# Fitting an antibody to a RidA family protein

The surface our antibody covers on its target, a RidA family protein from Chloroflexota, is a largely nonpolar patch formed by two helical stretches, with an acidic loop alongside.

Target sequence: MNPPRHALFVGLVFNEQDEPAEVVYIGAVPHYVILDDGFRRHVEAETVDRQVLELLRQQILANRELVTQGMLSMLGKDDLFTKAMIDASVQNIDRHVDVLFEQGLPEDTRTWLGMLGFKVVVNVHGEVVRLDAPGQEDWGGE

Starting antibody Fv: VH: EVQLVESGGNLVQPGGSLRLSCEVSGFTLSKSILSWVRQAPGQGLEWLSIIYPNGYTSYAESVKDRFTISRPDSKNTLYLQMNSLRAEDTGTYFCARISFRYLFGMDVWGQGTTVTVSS VL: DIQMTQSPSSLSASVGDRVTITCQASQDIGYSLNWYQQKPGKAPKLLIYGASKLFTGVSSKFSGSGSGTHFTLTISSLQPEDIATYYCQQHNGYSSSFGGGTKVEIK

Modelled complex:
């Protein structure tokens, strides 16, 4: 099965001036459109998305308990069985990354990420220069 | 060090308007989930509104269309604009920080500011 | 709208008594329930989140239990500093509602 390729962070990618990056397809390949003083620079979405996933992987593995608690909050659950299932999924994040490119992120997931302050900031070369996540205040100031 | 301070409570006539302020310190307002809650004299707590880091807002049905929550980007202040005030809007108004980690618990509260709507 | 019915509306107990307060939701809310303490003239303080988890710095004499539609807050040994009104609250990320409160006093 060769599903359409997906830009993973539609609506969550911005340039350094806080302007949103649209997604356009060149052929079957999605690109983020990074505004550079009015110029529309096209960057293959996978190039940006892989940088984001690597940064997230490092943060998730370093902060497993916080990530697990955050996911439980989004689901409205707090039982030991659900916690154990989420913990196991976090520990296997590398496998899940490969699946994400094939399936994409659900629109509801992107909406929740955006509401909570998740933001990808890229420069004009398509390099991720900042990844904003829910504030330290929400994570208890560890 | 984390602090919320409300102000702007006053005596107002029915049908009037009032803007409450909540100044924050010790945390980043623009990255936080914030809410307004009120309490009529001798009564319980009533949730009014919420604002998210991306600007999404939601309101209790009792104040929808009359109250507006906002936080201008250039300020460390949350606002509640209250229009078409009624006697039942009388009470103490609190701002509170909502914690995603604590399952939407309100982990920090201000001291409150008092609004009286009376002829 | 989710209605939160809290009982009793007030109670009076002796120092050292075990106190139980209940809260009932009009529909299944899973574990999405928080408990607050409000002393006279003060802002509320978070005690319990997620039905049963103790907030940072809160005494272990407070405990919460329940899921779905029925929840309890227990004070294991009532002391004068526990004189307050206690509120339950549900929050689904988009909206919230509080119970009517339970005023706790010492006999």

Every structure and binding outcome here comes from a computational prediction, and none is measured. Each chain is numbered sequentially, without an antibody numbering scheme.

At the outset, heavy Tyr52, Pro53, Asn54 and Tyr56 in CDR-H2 cover the target from Trp112 to Gly117, while heavy Arg101 in CDR-H3 reaches the loop. We compare each mutant with the parent sequence, meaning the best design so far.

## CDR-H3 and the helical patch

What does changing heavy Asn54 to Met and heavy Phe100 to Asn do to the strength of the complex?

Result: It is predicted to weaken it greatly. In the parent, Asn54 rests on target Gly114 and Met115, and Phe100 on target Gly70, Met74 and Leu116. The mutant cannot be placed reliably. A polar amide may suit that greasy patch poorly, but either mutation could be responsible.

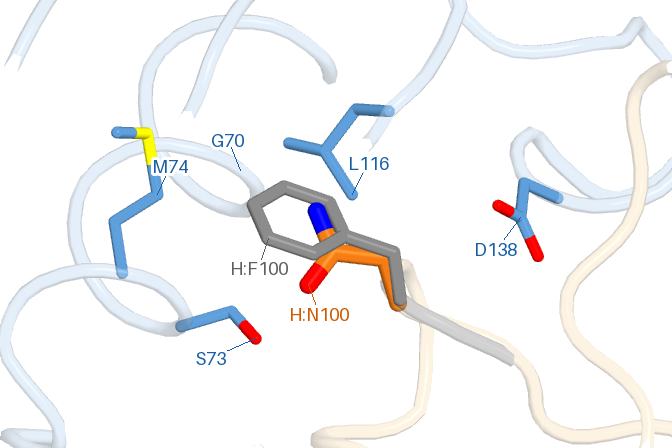
Heavy Phe100 (gray) to Asn (orange), overlaid on the parent's pose, with target Gly70, Met74 and Leu116 in blue. Here and below, any dashes link polar atoms that lie close in one sampled model; only those that persist from model to model count as bonds in the text.

Does changing heavy Pro53 to Val and heavy Phe100 to Val leave the target bound more firmly?

Result: Yes, more firmly in the prediction, and this becomes the parent sequence. Val53 keeps target Leu116 and Gly117 and adds a backbone hydrogen bond with Met115, plausibly because valine has the backbone NH that proline lacks. Val100 keeps target Leu116, trades Gly70 and Met74 for Pro134 and Gly135, and makes a backbone hydrogen bond to Asp138. Heavy Thr28 and Lys31 now reach target Glu137, and heavy Ser99 bonds to target Asp138. We cannot divide the credit between the valines.

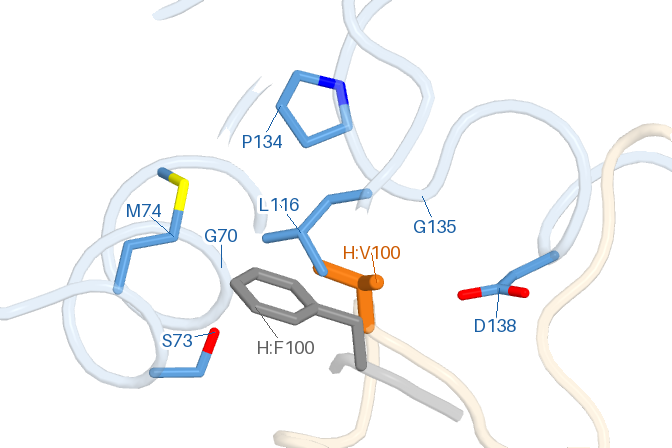
Heavy Phe100 to Val, with target Met74, Leu116, Pro134 and Asp138.

Good or bad for binding: heavy Ser99 to Asn with light Asp28 to Ser?

Result: Neither, as modelled, so the parent stays. The hydrogen bond from Ser99 to target Asp138 goes, the antibody shifts, and heavy Thr28 and Lys31 lose contacts with target Glu137. Light position 28 makes no lasting contact either way. The contacts do not explain why these losses are tolerated.

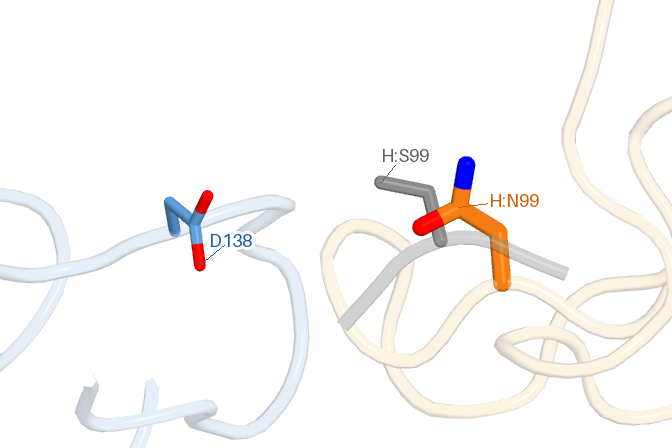
Heavy Ser99 to Asn, with target Asp138.

## CDR-H1 and its neighbours

Would a mutant with heavy Phe27 to Trp and heavy Val53 to Leu bind less well than the parent?

Result: Yes, it is predicted to bind less well, and we set it aside. Trp27 loses phenylalanine's faint contact with target Glu137, while Leu53 keeps valine's contacts. Elsewhere, heavy Thr28 loses its hydrogen bonds to target Glu137, and heavy Ile33 leaves target Leu116. Perhaps the larger side chains displace their neighbours.

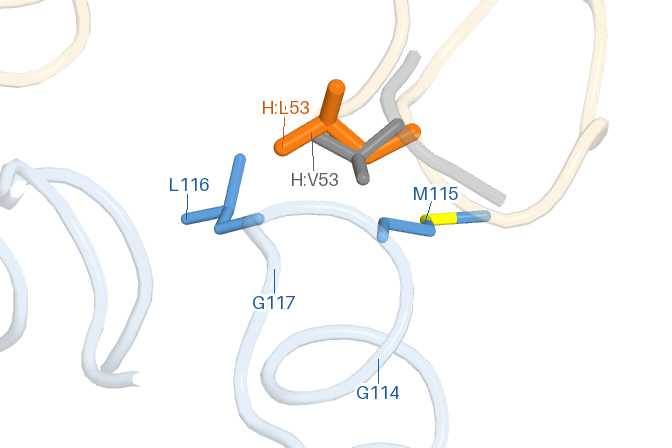
Heavy Val53 to Leu, with target Met115, Leu116 and Gly117.

Rate heavy Gly26 to Ser with heavy Lys31 to Ser: helps, hurts, or neutral?

Result: Neutral in the prediction, so neither is kept. Gly26 only grazes target Gly140 and Gly141, Lys31 lies against target Glu137, and neither serine holds a contact. Heavy Thr28 also loses its backbone bond to target Glu137, and heavy Tyr52 its contact with target Trp112, apparently at little cost.

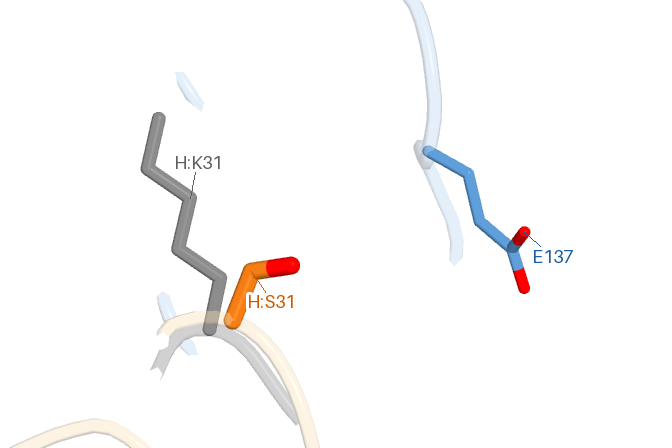
Heavy Lys31 to Ser, with target Glu137.

What happens to the strength of the complex with heavy Phe27 to Asp and light Lys53 to Pro?

Result: Nothing notable is predicted, and the parent stands. Asp27 skims target Glu137 as phenylalanine does, and proline gives up lysine's slight contact with target Glu65 and Gln69. Both positions seem peripheral, although heavy Thr28 loses its bonds to target Glu137 and heavy Val100 leaves target Gly135.

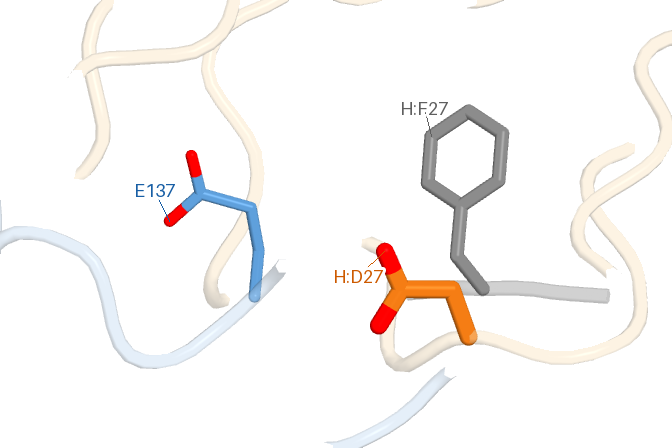
Heavy Phe27 to Asp, with target Glu137.

## CDR-H2 and CDR-H3, from helix to loop

Do you think heavy Tyr52 to Leu with heavy Val100 to Tyr holds the target more firmly?

Result: No, far less firmly by prediction, with no dependable binding orientation. In the parent, Tyr52 covers target Trp112, Met115 and Leu116, and Val100 sits between target Leu116 and the loop. Leucine may miss the aromatic ring's broad face, or tyrosine may crowd valine's site.

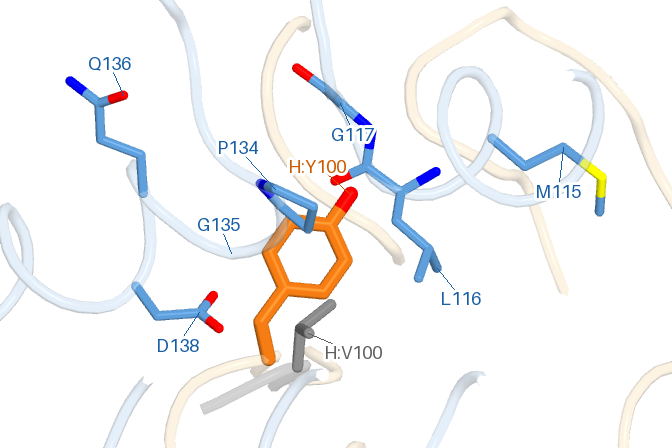
Heavy Val100 to Tyr, overlaid on the parent's pose, with target Leu116, Pro134 and Asp138.

Is heavy Arg101 to Pro with light Gly93 to Ala good or bad for binding?

Result: Neither, as computed, so we keep the parent. Pro101 retains target Leu66 and adds Val67, but gives up Asp138 and Trp139. Heavy Ser99 and Val100 lose their bonds to target Asp138, and that valine leaves target Leu116. Ala93 settles against target Trp112, which glycine only brushes, and this may compensate.

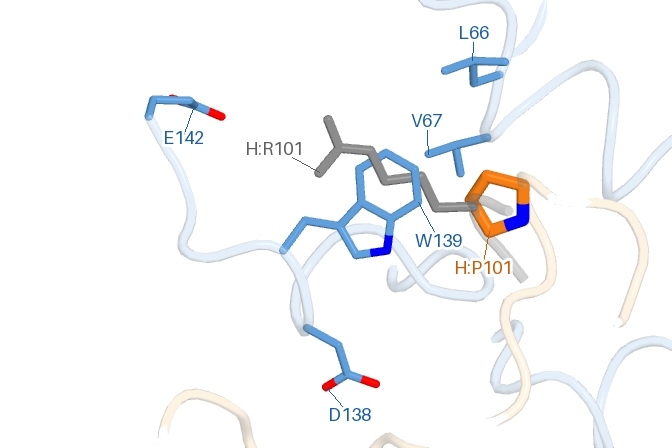
Heavy Arg101 to Pro, with target Leu66, Val67, Asp138 and Trp139.

Would heavy Asn54 to Trp with heavy Arg101 to Tyr bind less well than the parent?

Result: Yes, much less well in the prediction, and no trustworthy complex emerges. In the parent, Asn54 meets target Gly114 and Met115, and Arg101 meets target Leu66, Asp138 and Trp139. Position 101 tolerates proline, whereas both mutants that enlarge Asn54 fare very badly. We may suspect crowding at 54, though neither mutant isolates it.

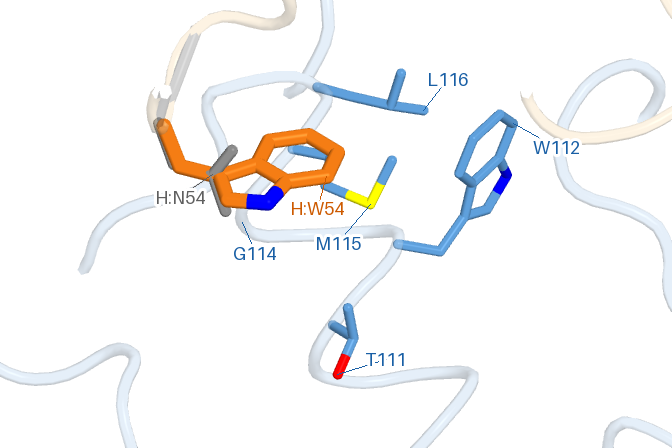
Heavy Asn54 to Trp, overlaid on the parent's pose, with target Gly114 and Met115.

## CDR-H1 and CDR-H2 together

How would you rate heavy Thr28 to Val with heavy Val53 to Leu: helps, hurts, or neutral?

Result: It hurts predicted binding, and the parent stays. Val28 loses threonine's packing and hydrogen bonds with target Glu137. Leu53 again preserves valine's contacts, but heavy Val100 leaves target Leu116. Both Leu53 mutants thus cost a neighbour its contact there, suggesting that leucine is too long.

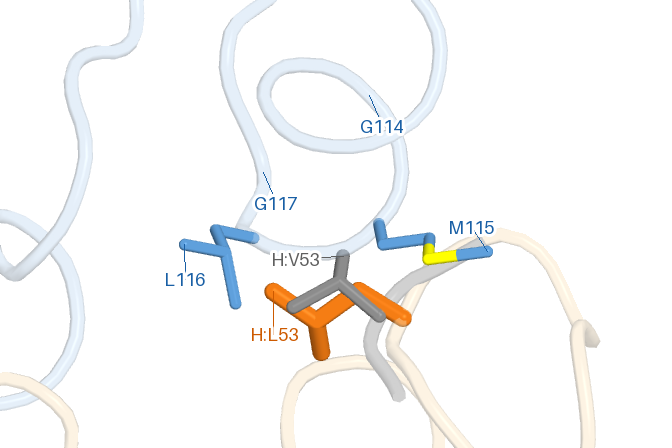
Heavy Val53 to Leu, with target Gly114 through Gly117.

What does changing heavy Thr28 to Ile and heavy Tyr56 to Val do to the strength of the complex?

Result: It strengthens it, as modelled, and both mutations enter the parent sequence. Ile28 exchanges threonine's bonds with target Glu137 for packing against Gly140, while Val56 still covers target Met115. Heavy Arg97 now lies against target Glu137 and forms a salt bridge with Asp138, and heavy Ser99 switches from target Asp138 to Glu137. The new charge pair may outweigh the loop contacts that heavy Lys31 and Val100 lose.

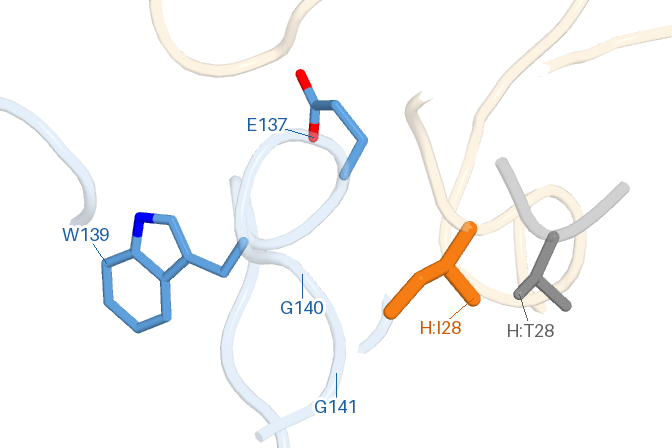
Heavy Thr28 to Ile, with target Glu137, Trp139 and Gly140.

## Around target Trp112

Is the target bound more firmly with heavy Tyr52 to Val and light Gly93 to Asp?

Result: No, predicted binding is far weaker, and the antibody finds no convincing position. In the parent, Tyr52 lies on target Trp112 and Met115, and Gly93 grazes target Met74 and Trp112. Losing the ring is again a suspect, but so is putting a carboxylate beside nonpolar residues.

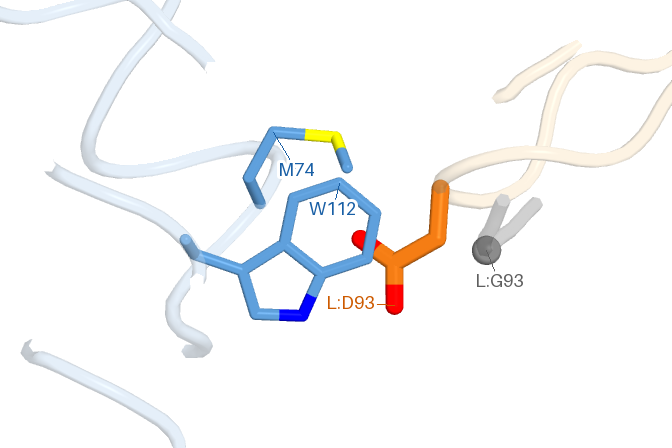
Light Gly93 to Asp, overlaid on the parent's pose, with target Met74 and Trp112.

Good or bad for binding: heavy Phe104 to Leu with light Gly93 to Arg?

Result: Good, by prediction, and both are carried forward. Leu104 keeps target Met74 and trades Leu116 for Trp112. Arg93 lies along target Trp112 and forms a salt bridge with Asp108, an acid that might repel the earlier aspartate. Light Tyr94 leaves target Trp112, and an unfavorable approach between heavy Asp107 and target Asp138 disappears. Better charge matching is a plausible reason, though either mutation may contribute.

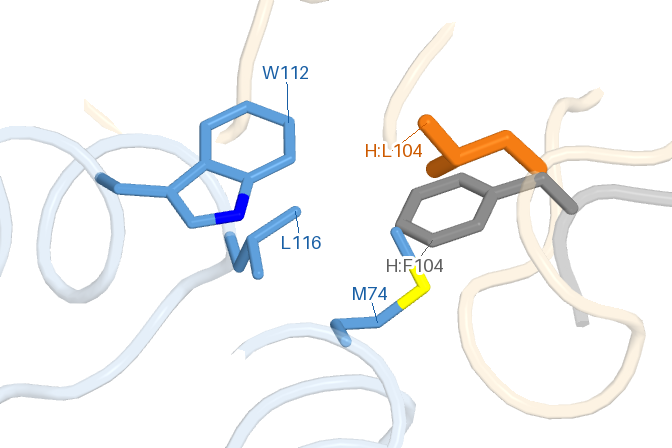
Heavy Phe104 to Leu, with target Met74, Trp112 and Leu116.

## CDR-H1 and the acidic loop

Would heavy Ile28 to Arg with heavy Ser32 to Thr bind less well than the parent?

Result: No, about as well in the prediction, so neither is adopted. In this parent, Ile28 touches target Glu137, Trp139 and Gly140. Arg28 keeps only target Glu137, still with a backbone hydrogen bond, and Thr32 loses serine's marginal contact with that glutamate. Heavy Lys31 replaces heavy Arg97 against it, perhaps an even trade.

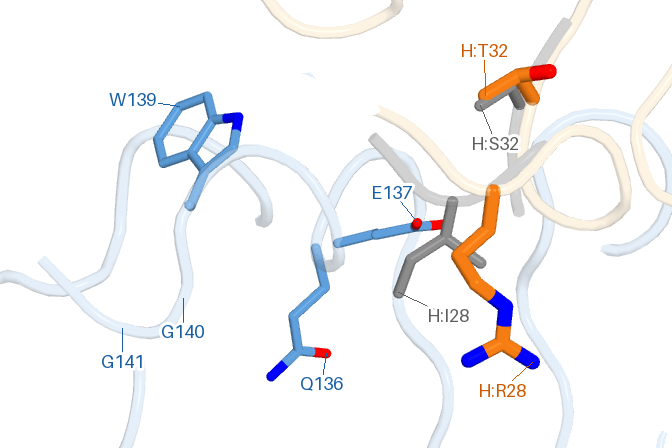
Heavy Ile28 to Arg and heavy Ser32 to Thr, with target Glu137, Trp139 and Gly140.

## The whole interface

The best design, predicted to bind far better than the start, carries heavy Thr28 to Ile, Pro53 to Val, Tyr56 to Val, Phe100 to Val and Phe104 to Leu, plus light Gly93 to Arg.

Final sequence: VH: EVQLVESGGNLVQPGGSLRLSCEVSGFILSKSILSWVRQAPGQGLEWLSIIYVNGVTSYAESVKDRFTISRPDSKNTLYLQMNSLRAEDTGTYFCARISVRYLLGMDVWGQGTTVTVSS VL: DIQMTQSPSSLSASVGDRVTITCQASQDIGYSLNWYQQKPGKAPKLLIYGASKLFTGVSSKFSGSGSGTHFTLTISSLQPEDIATYYCQQHNRYSSSFGGGTKVEIK

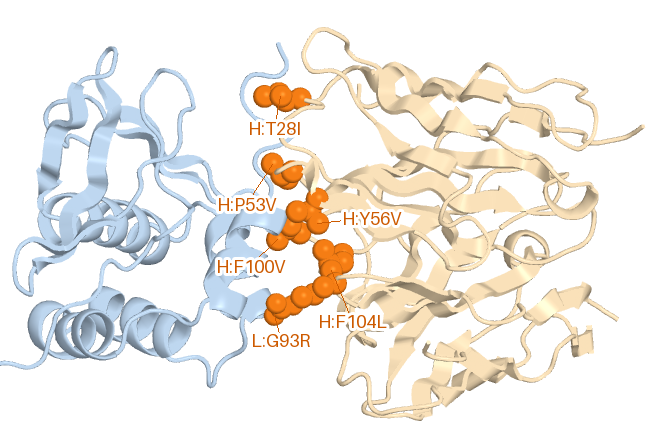
The final complex, target pale blue and antibody pale orange, with side chains that differ from the start as orange spheres.

So what does this target want? Because the mutations come in pairs, each single-position preference is an inference. Over target Trp112, Met115 and Leu116, the predictions favor an aromatic heavy Tyr52, a compact heavy Val53 with a free backbone NH, and a small heavy Asn54. Modest aliphatic side chains at heavy 56, 100 and 104 complete the nonpolar cover.

Around that patch, they favor positive charges facing acids, with light Arg93 at target Asp108 and heavy Arg97 at target Asp138. At heavy 28, isoleucine or arginine can hold the loop with a backbone hydrogen bond, while heavy 26, 31, 32 and 99 tolerate the substitutions tried. The predictions argue against removing the ring at heavy 52, enlarging heavy Val53 or Asn54, placing Asn or Tyr at heavy 100, and putting an acid at light 93.